A minibinder against the C-lysozyme inhibitor of Paenalcaligenes hominis

The binder covers a surface of the Paenalcaligenes hominis C-lysozyme inhibitor where a helix lies beside a stretch of strand. The helix presents acidic side chains followed by valine, proline and tryptophan, while the strand offers backbone groups for hydrogen bonding. All structures and binding changes described here come from computation, not experiment.

Target sequence: MNKKIRLISLLCSAIWLATPIAYSAEKSLPTFENQYLSDITEQSKDLAKSYTNLTQVASKTATWLPTYGVATPGVKVLVNEKEYIAFGGCEPHNCPNSSYVVVLDPSTQQFIKGAVRYETKTDEASHQTQLVWLGDYDEDFVPIIWNQFYPMN

Starting sequence of the 71-residue helical binder: MSLLVRLSRYTGLSAEELERVIRKFLKQDGEDRARALARSFVLRAAEARGEPPSEEDLDAAAREVVEEVRR

In silico complex, binder last:
């Protein structure tokens, strides 16, 4: 009692209806950790626009910001138990005195917070610090931005 | 002069910004978190003056900053 074999032959003829399962080319989900700003903004116009929007006012004074300065790779940080990626860099030929942090929200792929740091020598042994906030002052982000400028000892 | 005003000279945060961030973490996360943050501000201010503190002086100053905010 084995008449199902004949039906299998007929179904093999129908296999030529190829449904092209085009997996959309799934981009590898970027971690952003250990990536450089120049690389991620080259690969994403939305990230480049977001970085420009966050930094454009400060870039009028810090004219090296649009090209990221001497950049460091992104590091994972936590704010209220949510993961963000902090990127930084410094002014070419002036890194001790001028640097920045920008914070990426990986869930929205937007740069949302940051700061630019300026140190000004006041005498032989002392300096004053100026911070210019990007994306408004937000107490929740101050500790991770601060720690990027001044790592804990 | 208040400790927050002294810190504002060397940290790049205003006294109001310092108070707001320390107060927020004191209320949300408790005294240990707020003291750790205050300690980092005190350390940077001391280093900006060229005067790195002892660990004991640093911890004491951090406690005083949190107490000033608590008032």
């Amino acid at each position: 009692m084995n008449k199902k074999i004949r039906l299998i032959s007929l179904l093999c003829s129908a296999i030529w209806l190829a449904t092209p399962i085009a997996y959309s080319a799934e981009k590898s989900l970027p971690t952003f950790e250990n990536q450089y700003l120049s690389d991620i903004t080259e690969q994403s116009k939305d990230l480049a626009k977001s970085y420009t929007n966050l930094t454009q006012v400060a870039s009028k004074t810090a004219t090296w910001l649009p090209t990221y300065g001497v950049a460091t790779p992104g590091v994972k940080v936590l704010v209220n138990e949510k993961e963000y990626i902090a990127f930084g860099g410094c002014e070419p030929h002036n890194c001790p005195n001028s640097s920045y942090v920008v914070v990426l929200d990986p869930s929205t792929q937007q740069f949302i917070k940051g700061a630019v740091r300026y140190e000004t020598k006041t005498d032989e042994a002392s300096h004053q610090t100026q911070l210019v906030w990007l994306g408004d002052y937000d107490e929740d982000f101050v500790p991770i931005i601060w720690n990027q400028f001044y790592p804990m000892n | 002069m208040s400790l927050l005003v002294r810190l504002s000279r060397y940290t790049g945060l205003s006294a109001e910004e310092l108070e707001r961030v320390i107060r927020k973490f004191l209320k949300q996360d408790g005294e240990d978190r707020a003291r750790a943050l205050a300690r980092s501000f005190v350390l940077r201010a001391a280093e900006a003056r060229g005067e790195p503190p002892s660990e004991e002086d640093l911890d004491a100053a951090a406690r005083e900053v949190v107490e000033e905010v608590r008032r």

Each mutant is made from, and compared with, the best binder so far, called the working design. Mutations are always in the binder.

The first mutant is Glu17Asp + Arg20Gln + Phe41Tyr. In the binder's second helix, Glu17 hydrogen-bonds to target Trp133 and Arg20 pairs with target Glu139; in its third, Phe41 rests on target Trp146. The combination is predicted to impair binding severely. The binder adopts a different pose, with Asp17 against target Val70, Pro92 and Cys95, Gln20 against target Pro96 and Tyr41 against target Tyr36. No single mutation can be blamed.

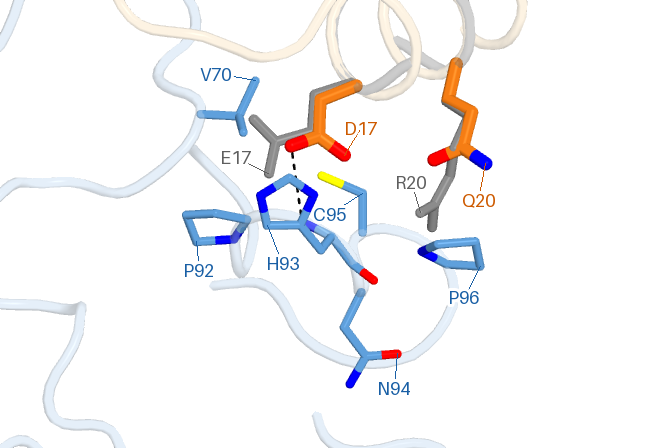
Glu17Asp and Arg20Gln near target Val70, Pro92, His93 and Pro96, with the old binder laid onto the new pose, old side chains gray, new ones orange and target residues blue. The close-ups each come from a single predicted structure, whose polar contacts are dashed; the discussion ignores those that don't recur across predictions.

Phe41Tyr alone adds a hydroxyl to the ring that meets target Trp146. The calculation disfavors it. Tyr41 keeps that contact, but binder Leu13 and Glu17 lose theirs with target Trp133, suggesting that the hydroxyl shifts how this binder sits.

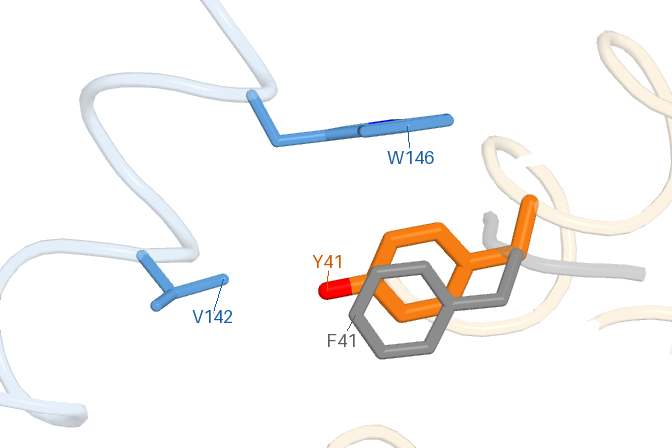
Phe41Tyr beside target Val142 and Trp146.

Arg20Tyr + Val21Thr + Phe41Trp alters the salt bridge to target Glu139, the valine lying against target Glu139, Val142 and Pro143, and the ring on target Trp146. This mutant is strongly disfavored, and the calculation cannot place it reliably. Added polarity at position 21 or bulk at 41 may disturb the nonpolar center of the interface.

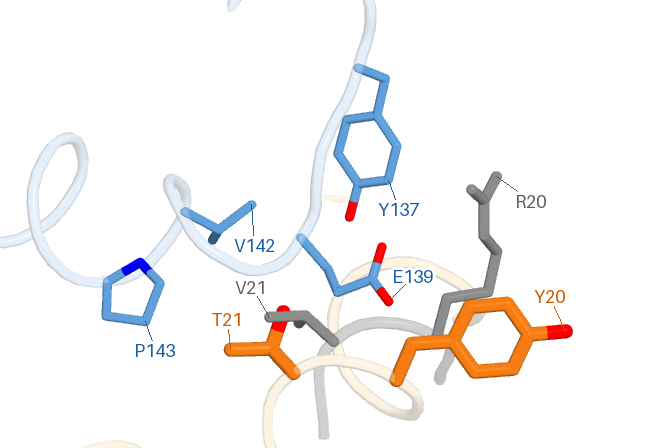
Val21Thr and Arg20Tyr with target Tyr137, Glu139, Val142 and Pro143.

Arg49Lys changes a third-helix residue that only grazes target Ala125 and Ser126. It is predicted to improve binding and enters the working design. Lys49 is just as peripheral, but binder Arg44 gains a salt bridge to target Glu119, so the benefit may be indirect.

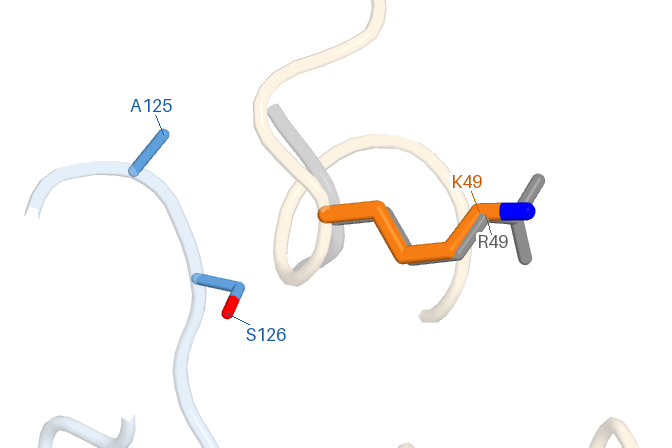
Arg49Lys near target Ala125 and Ser126.

Thr11Ile replaces a loop residue lying against target Trp146. The calculation disfavors the exchange. Ile11 still touches the tryptophan, but binder Leu13 leaves target Leu131, and Glu17 loses hydrogen bonds to target Trp133 and Tyr137. The larger side chain may displace the loop.

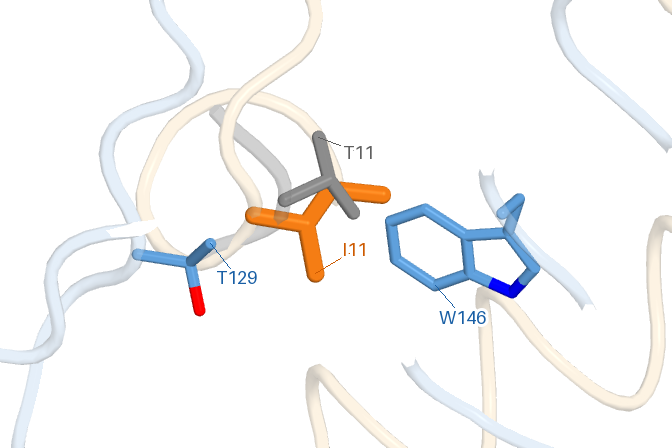
Thr11Ile with target Thr129 and Trp146.

In Phe25Gly + Ser40Lys + Arg44Lys, the original phenylalanine covers target Asp140 and Pro143, the serine hydrogen-bonds to target Trp146, and the arginine pairs with target Glu119. Binding is predicted to be impaired. Lys44 keeps the salt bridge and Lys40 bonds instead to target Asn147, while Gly25 makes no lasting contact. Lost packing and glycine's poor helix propensity are plausible causes.

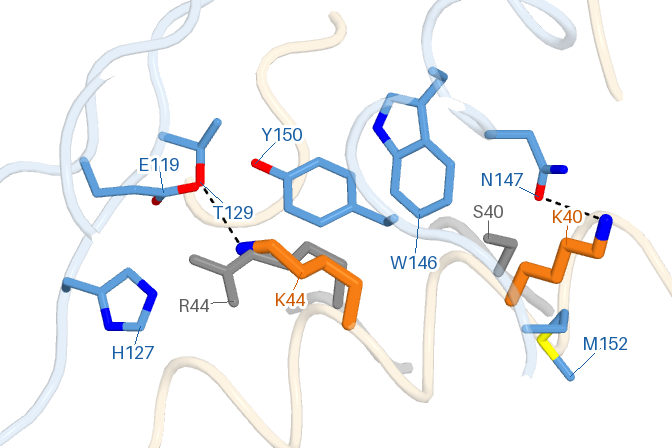
Arg44Lys and Ser40Lys among target Glu119, Thr129, Trp146, Asn147 and Tyr150.

Arg20Ile + Leu43Tyr + Ala48Gln changes the partner of target Glu139, a leucine with no regular target contact, and an alanine bonded backbone to backbone with target His127. The calculation heavily disfavors the set. Ile20 cannot form the salt bridge, and Tyr43 stays unengaged. Gln48 adds hydrogen bonds to target Glu119 and Thr129, but binder Gly12 and Glu17 lose bonds of their own, so local gains may come at a cost elsewhere.

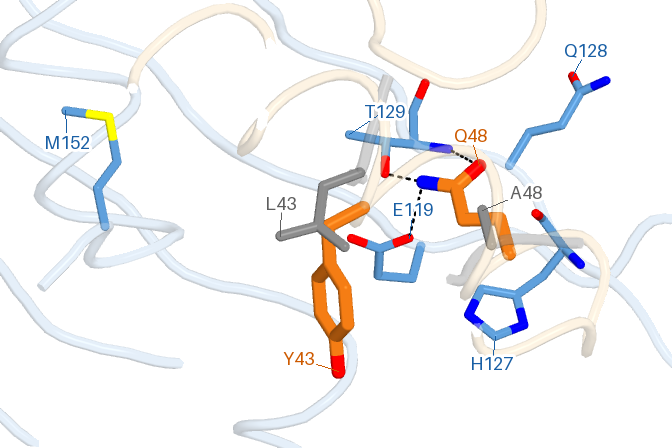
Ala48Gln and Leu43Tyr with target Glu119, His127, Gln128, Thr129 and Met152.

Phe25Val + Gln28Lys + Ala48Leu replaces the ring over target Asp140 and Pro143, a second-helix glutamine bonded to target Asn80, and the alanine beside target His127. The mutant is favored by the calculation, and all three mutations are carried forward. Val25 only brushes Pro143, Leu48 lies against target Glu119 and His127, and Lys28 keeps the Asn80 bond while pairing with Asp140. Positive charge beside this acidic patch may help, although its effect is not isolated.

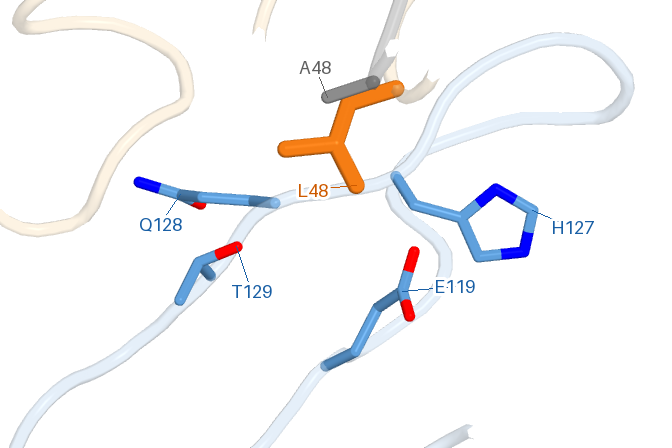
Ala48Leu beside target Glu119, His127, Gln128 and Thr129.

Arg20Glu reverses the charge of a residue paired with target Glu139. Predicted binding is essentially unchanged, and Arg20 stays. Glu20 sits near a like charge, so the original bridge seems dispensable, perhaps because binder Lys24 now also pairs with Glu139.

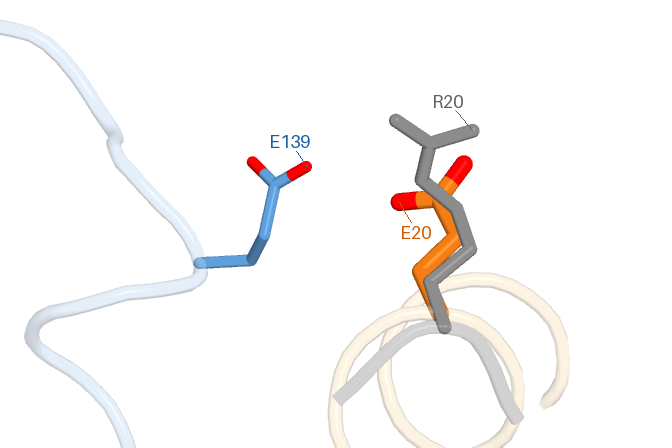
Arg20Glu and target Glu139.

Thr11Ile + Leu13Phe + Arg44Trp changes three residues around target Trp146, of which Leu13 also meets target Val142 and Arg44 pairs with target Glu119. The mutations are predicted to impair binding greatly. Ile11 stays on Trp146, Phe13 reaches target Leu131 and Trp133, and Trp44 bonds to target Thr129 and Tyr150. Crowding or the missing salt bridge may outweigh these additions.

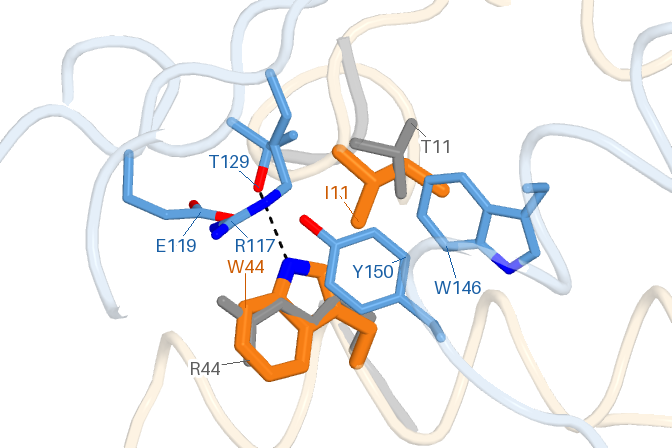
Arg44Trp and Thr11Ile with target Arg117, Glu119, Thr129, Trp146 and Tyr150.

Arg44Tyr changes only the arginine, which lies across target Trp146 and Tyr150 and meets Glu119 near target Arg117. It is strongly disfavored by the calculation. Tyr44 retains the aromatic contacts and bonds to target Thr129 and Tyr150, but forms no salt bridge. The site appears to need a flexible, positively charged side chain.

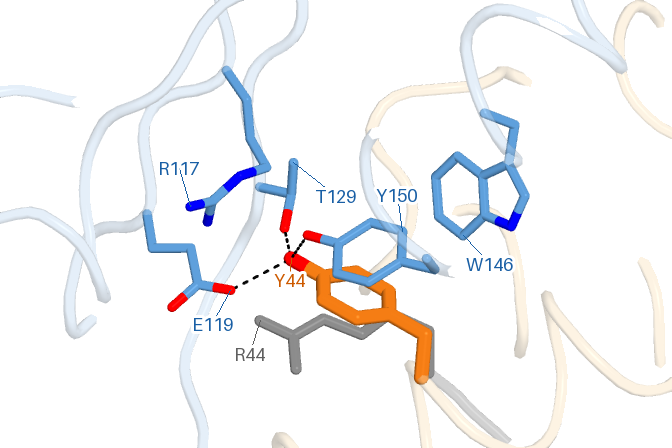
Arg44Tyr among target Arg117, Glu119, Thr129, Trp146 and Tyr150.

Leu13Ala + Val25Lys + Phe41Asn replaces the leucine on target Val142 and Trp146, the valine near target Pro143, and the ring on Trp146. A large impairment of binding is predicted. No dependable pose emerges, possibly because too much nonpolar surface has been removed.

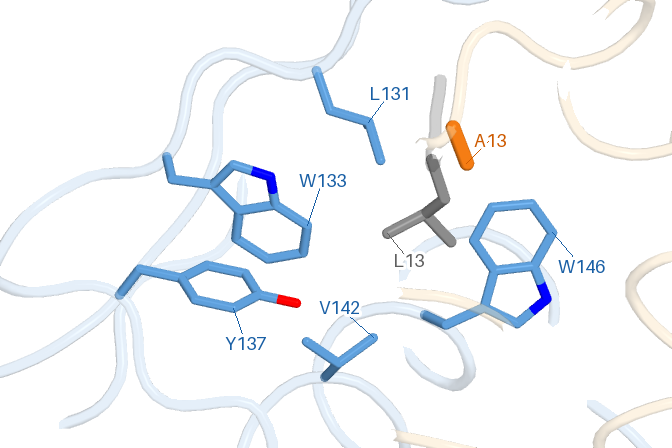
Leu13Ala, laid onto the working design's pose, with target Leu131, Trp133, Val142 and Trp146.

Glu17Gln + Arg44Lys + Leu48Ala alters residues that touch target Tyr137, pair with target Glu119, and lie against target Glu119 and His127, respectively. The calculation favors this mutant, which becomes the working design. Gln17 stays on Tyr137, Ala48 keeps the backbone bond to His127, and Lys44 preserves the salt bridge while bonding to target His127 and Thr129. Binder Gly50 gains a backbone bond to target Ala125, suggesting a closer fit along the strand.

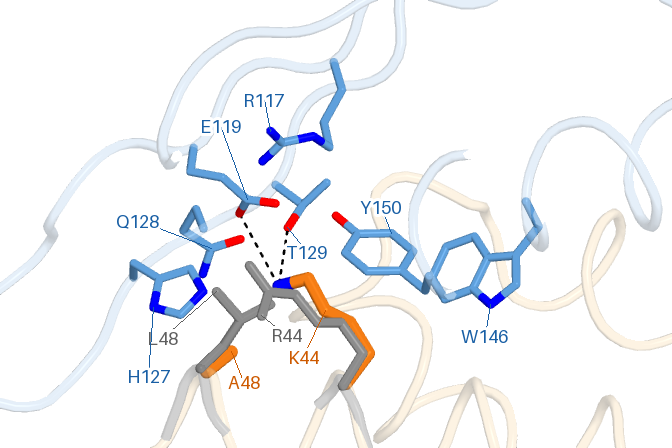
Arg44Lys and Leu48Ala with target Glu119, His127, Thr129, Trp146 and Tyr150.

Thr11Ile + Val21Lys + Glu55Tyr changes the threonine on target Trp146, the valine against target Val142 and Pro143, and a fourth-helix residue without a stable contact. It is predicted to impair binding sharply, and its placement is uncertain. Burying a lysine in the valine's largely nonpolar site is one likely difficulty.

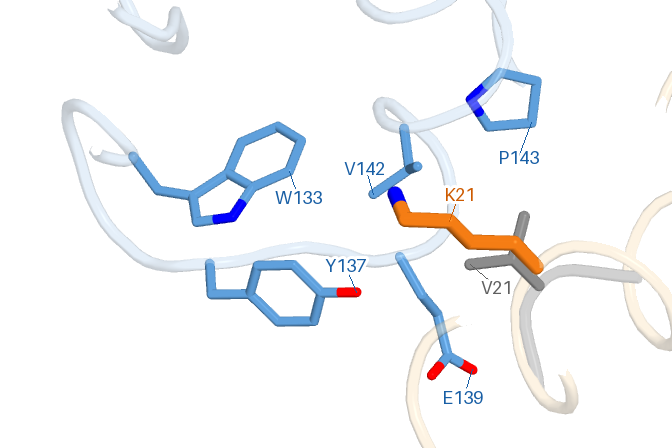
Val21Lys, laid onto the working design's pose, near target Glu139, Val142 and Pro143.

Lys44Arg restores arginine where lysine engages target Glu119, His127 and Thr129. The calculation shows no clear preference, and Lys44 is retained. Arg44 keeps the salt bridge and bonds to target Thr129 and Tyr150. Either cation seems to serve, so the earlier gain probably owes more to Glu17Gln, Leu48Ala or both.

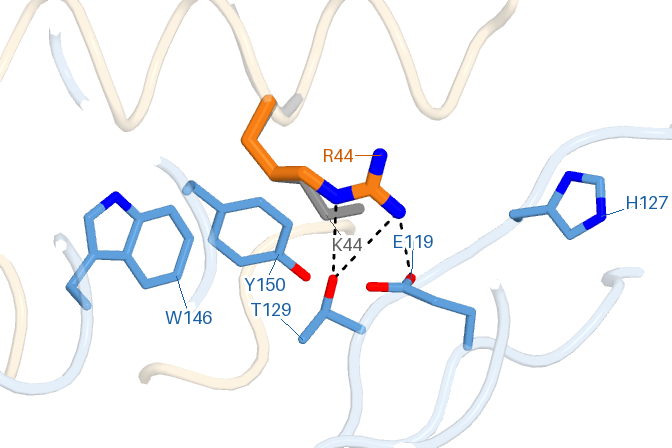
Lys44Arg among target Glu119, His127, Thr129, Trp146 and Tyr150.

Phe41Tyr, made in the present working design, again modifies the ring on target Trp146. Predicted binding stays about level, and Phe41 remains. Tyr41 makes the same contact, with nothing altered elsewhere. The hydroxyl's earlier cost therefore seems to depend on the surrounding sequence.

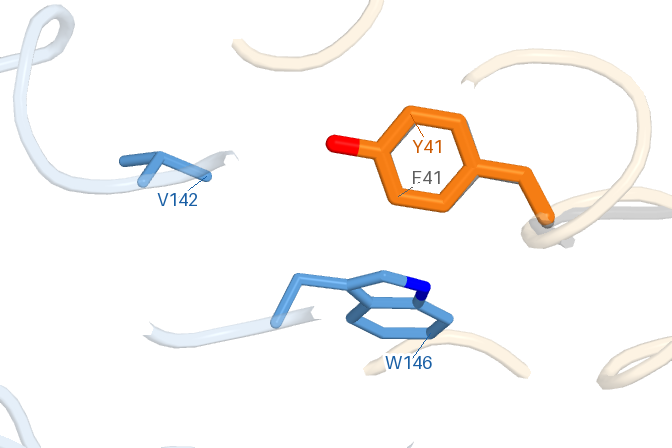
Phe41Tyr with target Val142 and Trp146.

The best design overall is Glu17Gln + Phe25Val + Gln28Lys + Arg44Lys + Arg49Lys. Its interface is modelled with confidence, and the calculation favors it by a wide margin over the start.

Final sequence: MSLLVRLSRYTGLSAEQLERVIRKVLKKDGEDRARALARSFVLKAAEAKGEPPSEEDLDAAAREVVEEVRR

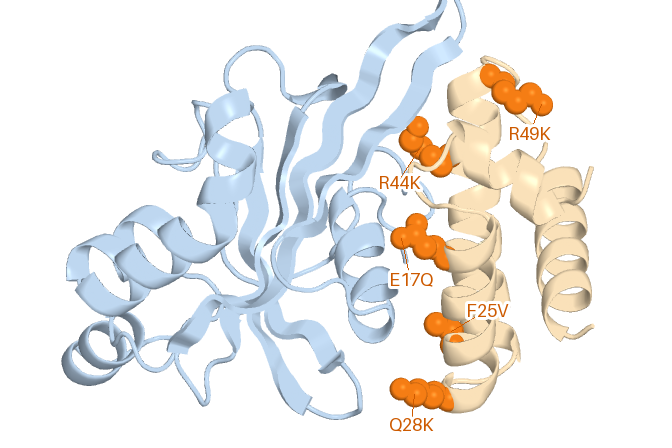
The final complex, with the target pale blue, the binder pale orange and side chains that differ from the start as orange spheres.

Against this target, the predictions favor a largely nonpolar center, with binder Thr11, Leu13, Val21, Leu37 and Phe41 covering target Val142, Pro143 and Trp146, and binder Ser40 hydrogen-bonding to that tryptophan. They favor positive charge around it: lysine or arginine at binder position 44 for target Glu119, and lysines at 24 and 28 for target Glu139 and Asp140, with the charge at 20 mattering little once those are present. Backbone bonds from binder Arg9, Tyr10, Ala48 and Gly50 hold the target segment from Ala125 to Thr129, and alanine suffices at 48. The predictions argue against an aromatic residue at 44, isoleucine at 11 and, in some backgrounds, tyrosine at 41. Less certainly, since the evidence comes from combined mutations, they also disfavor polar residues at 21 and the loss of hydrophobic bulk at 13 and 41.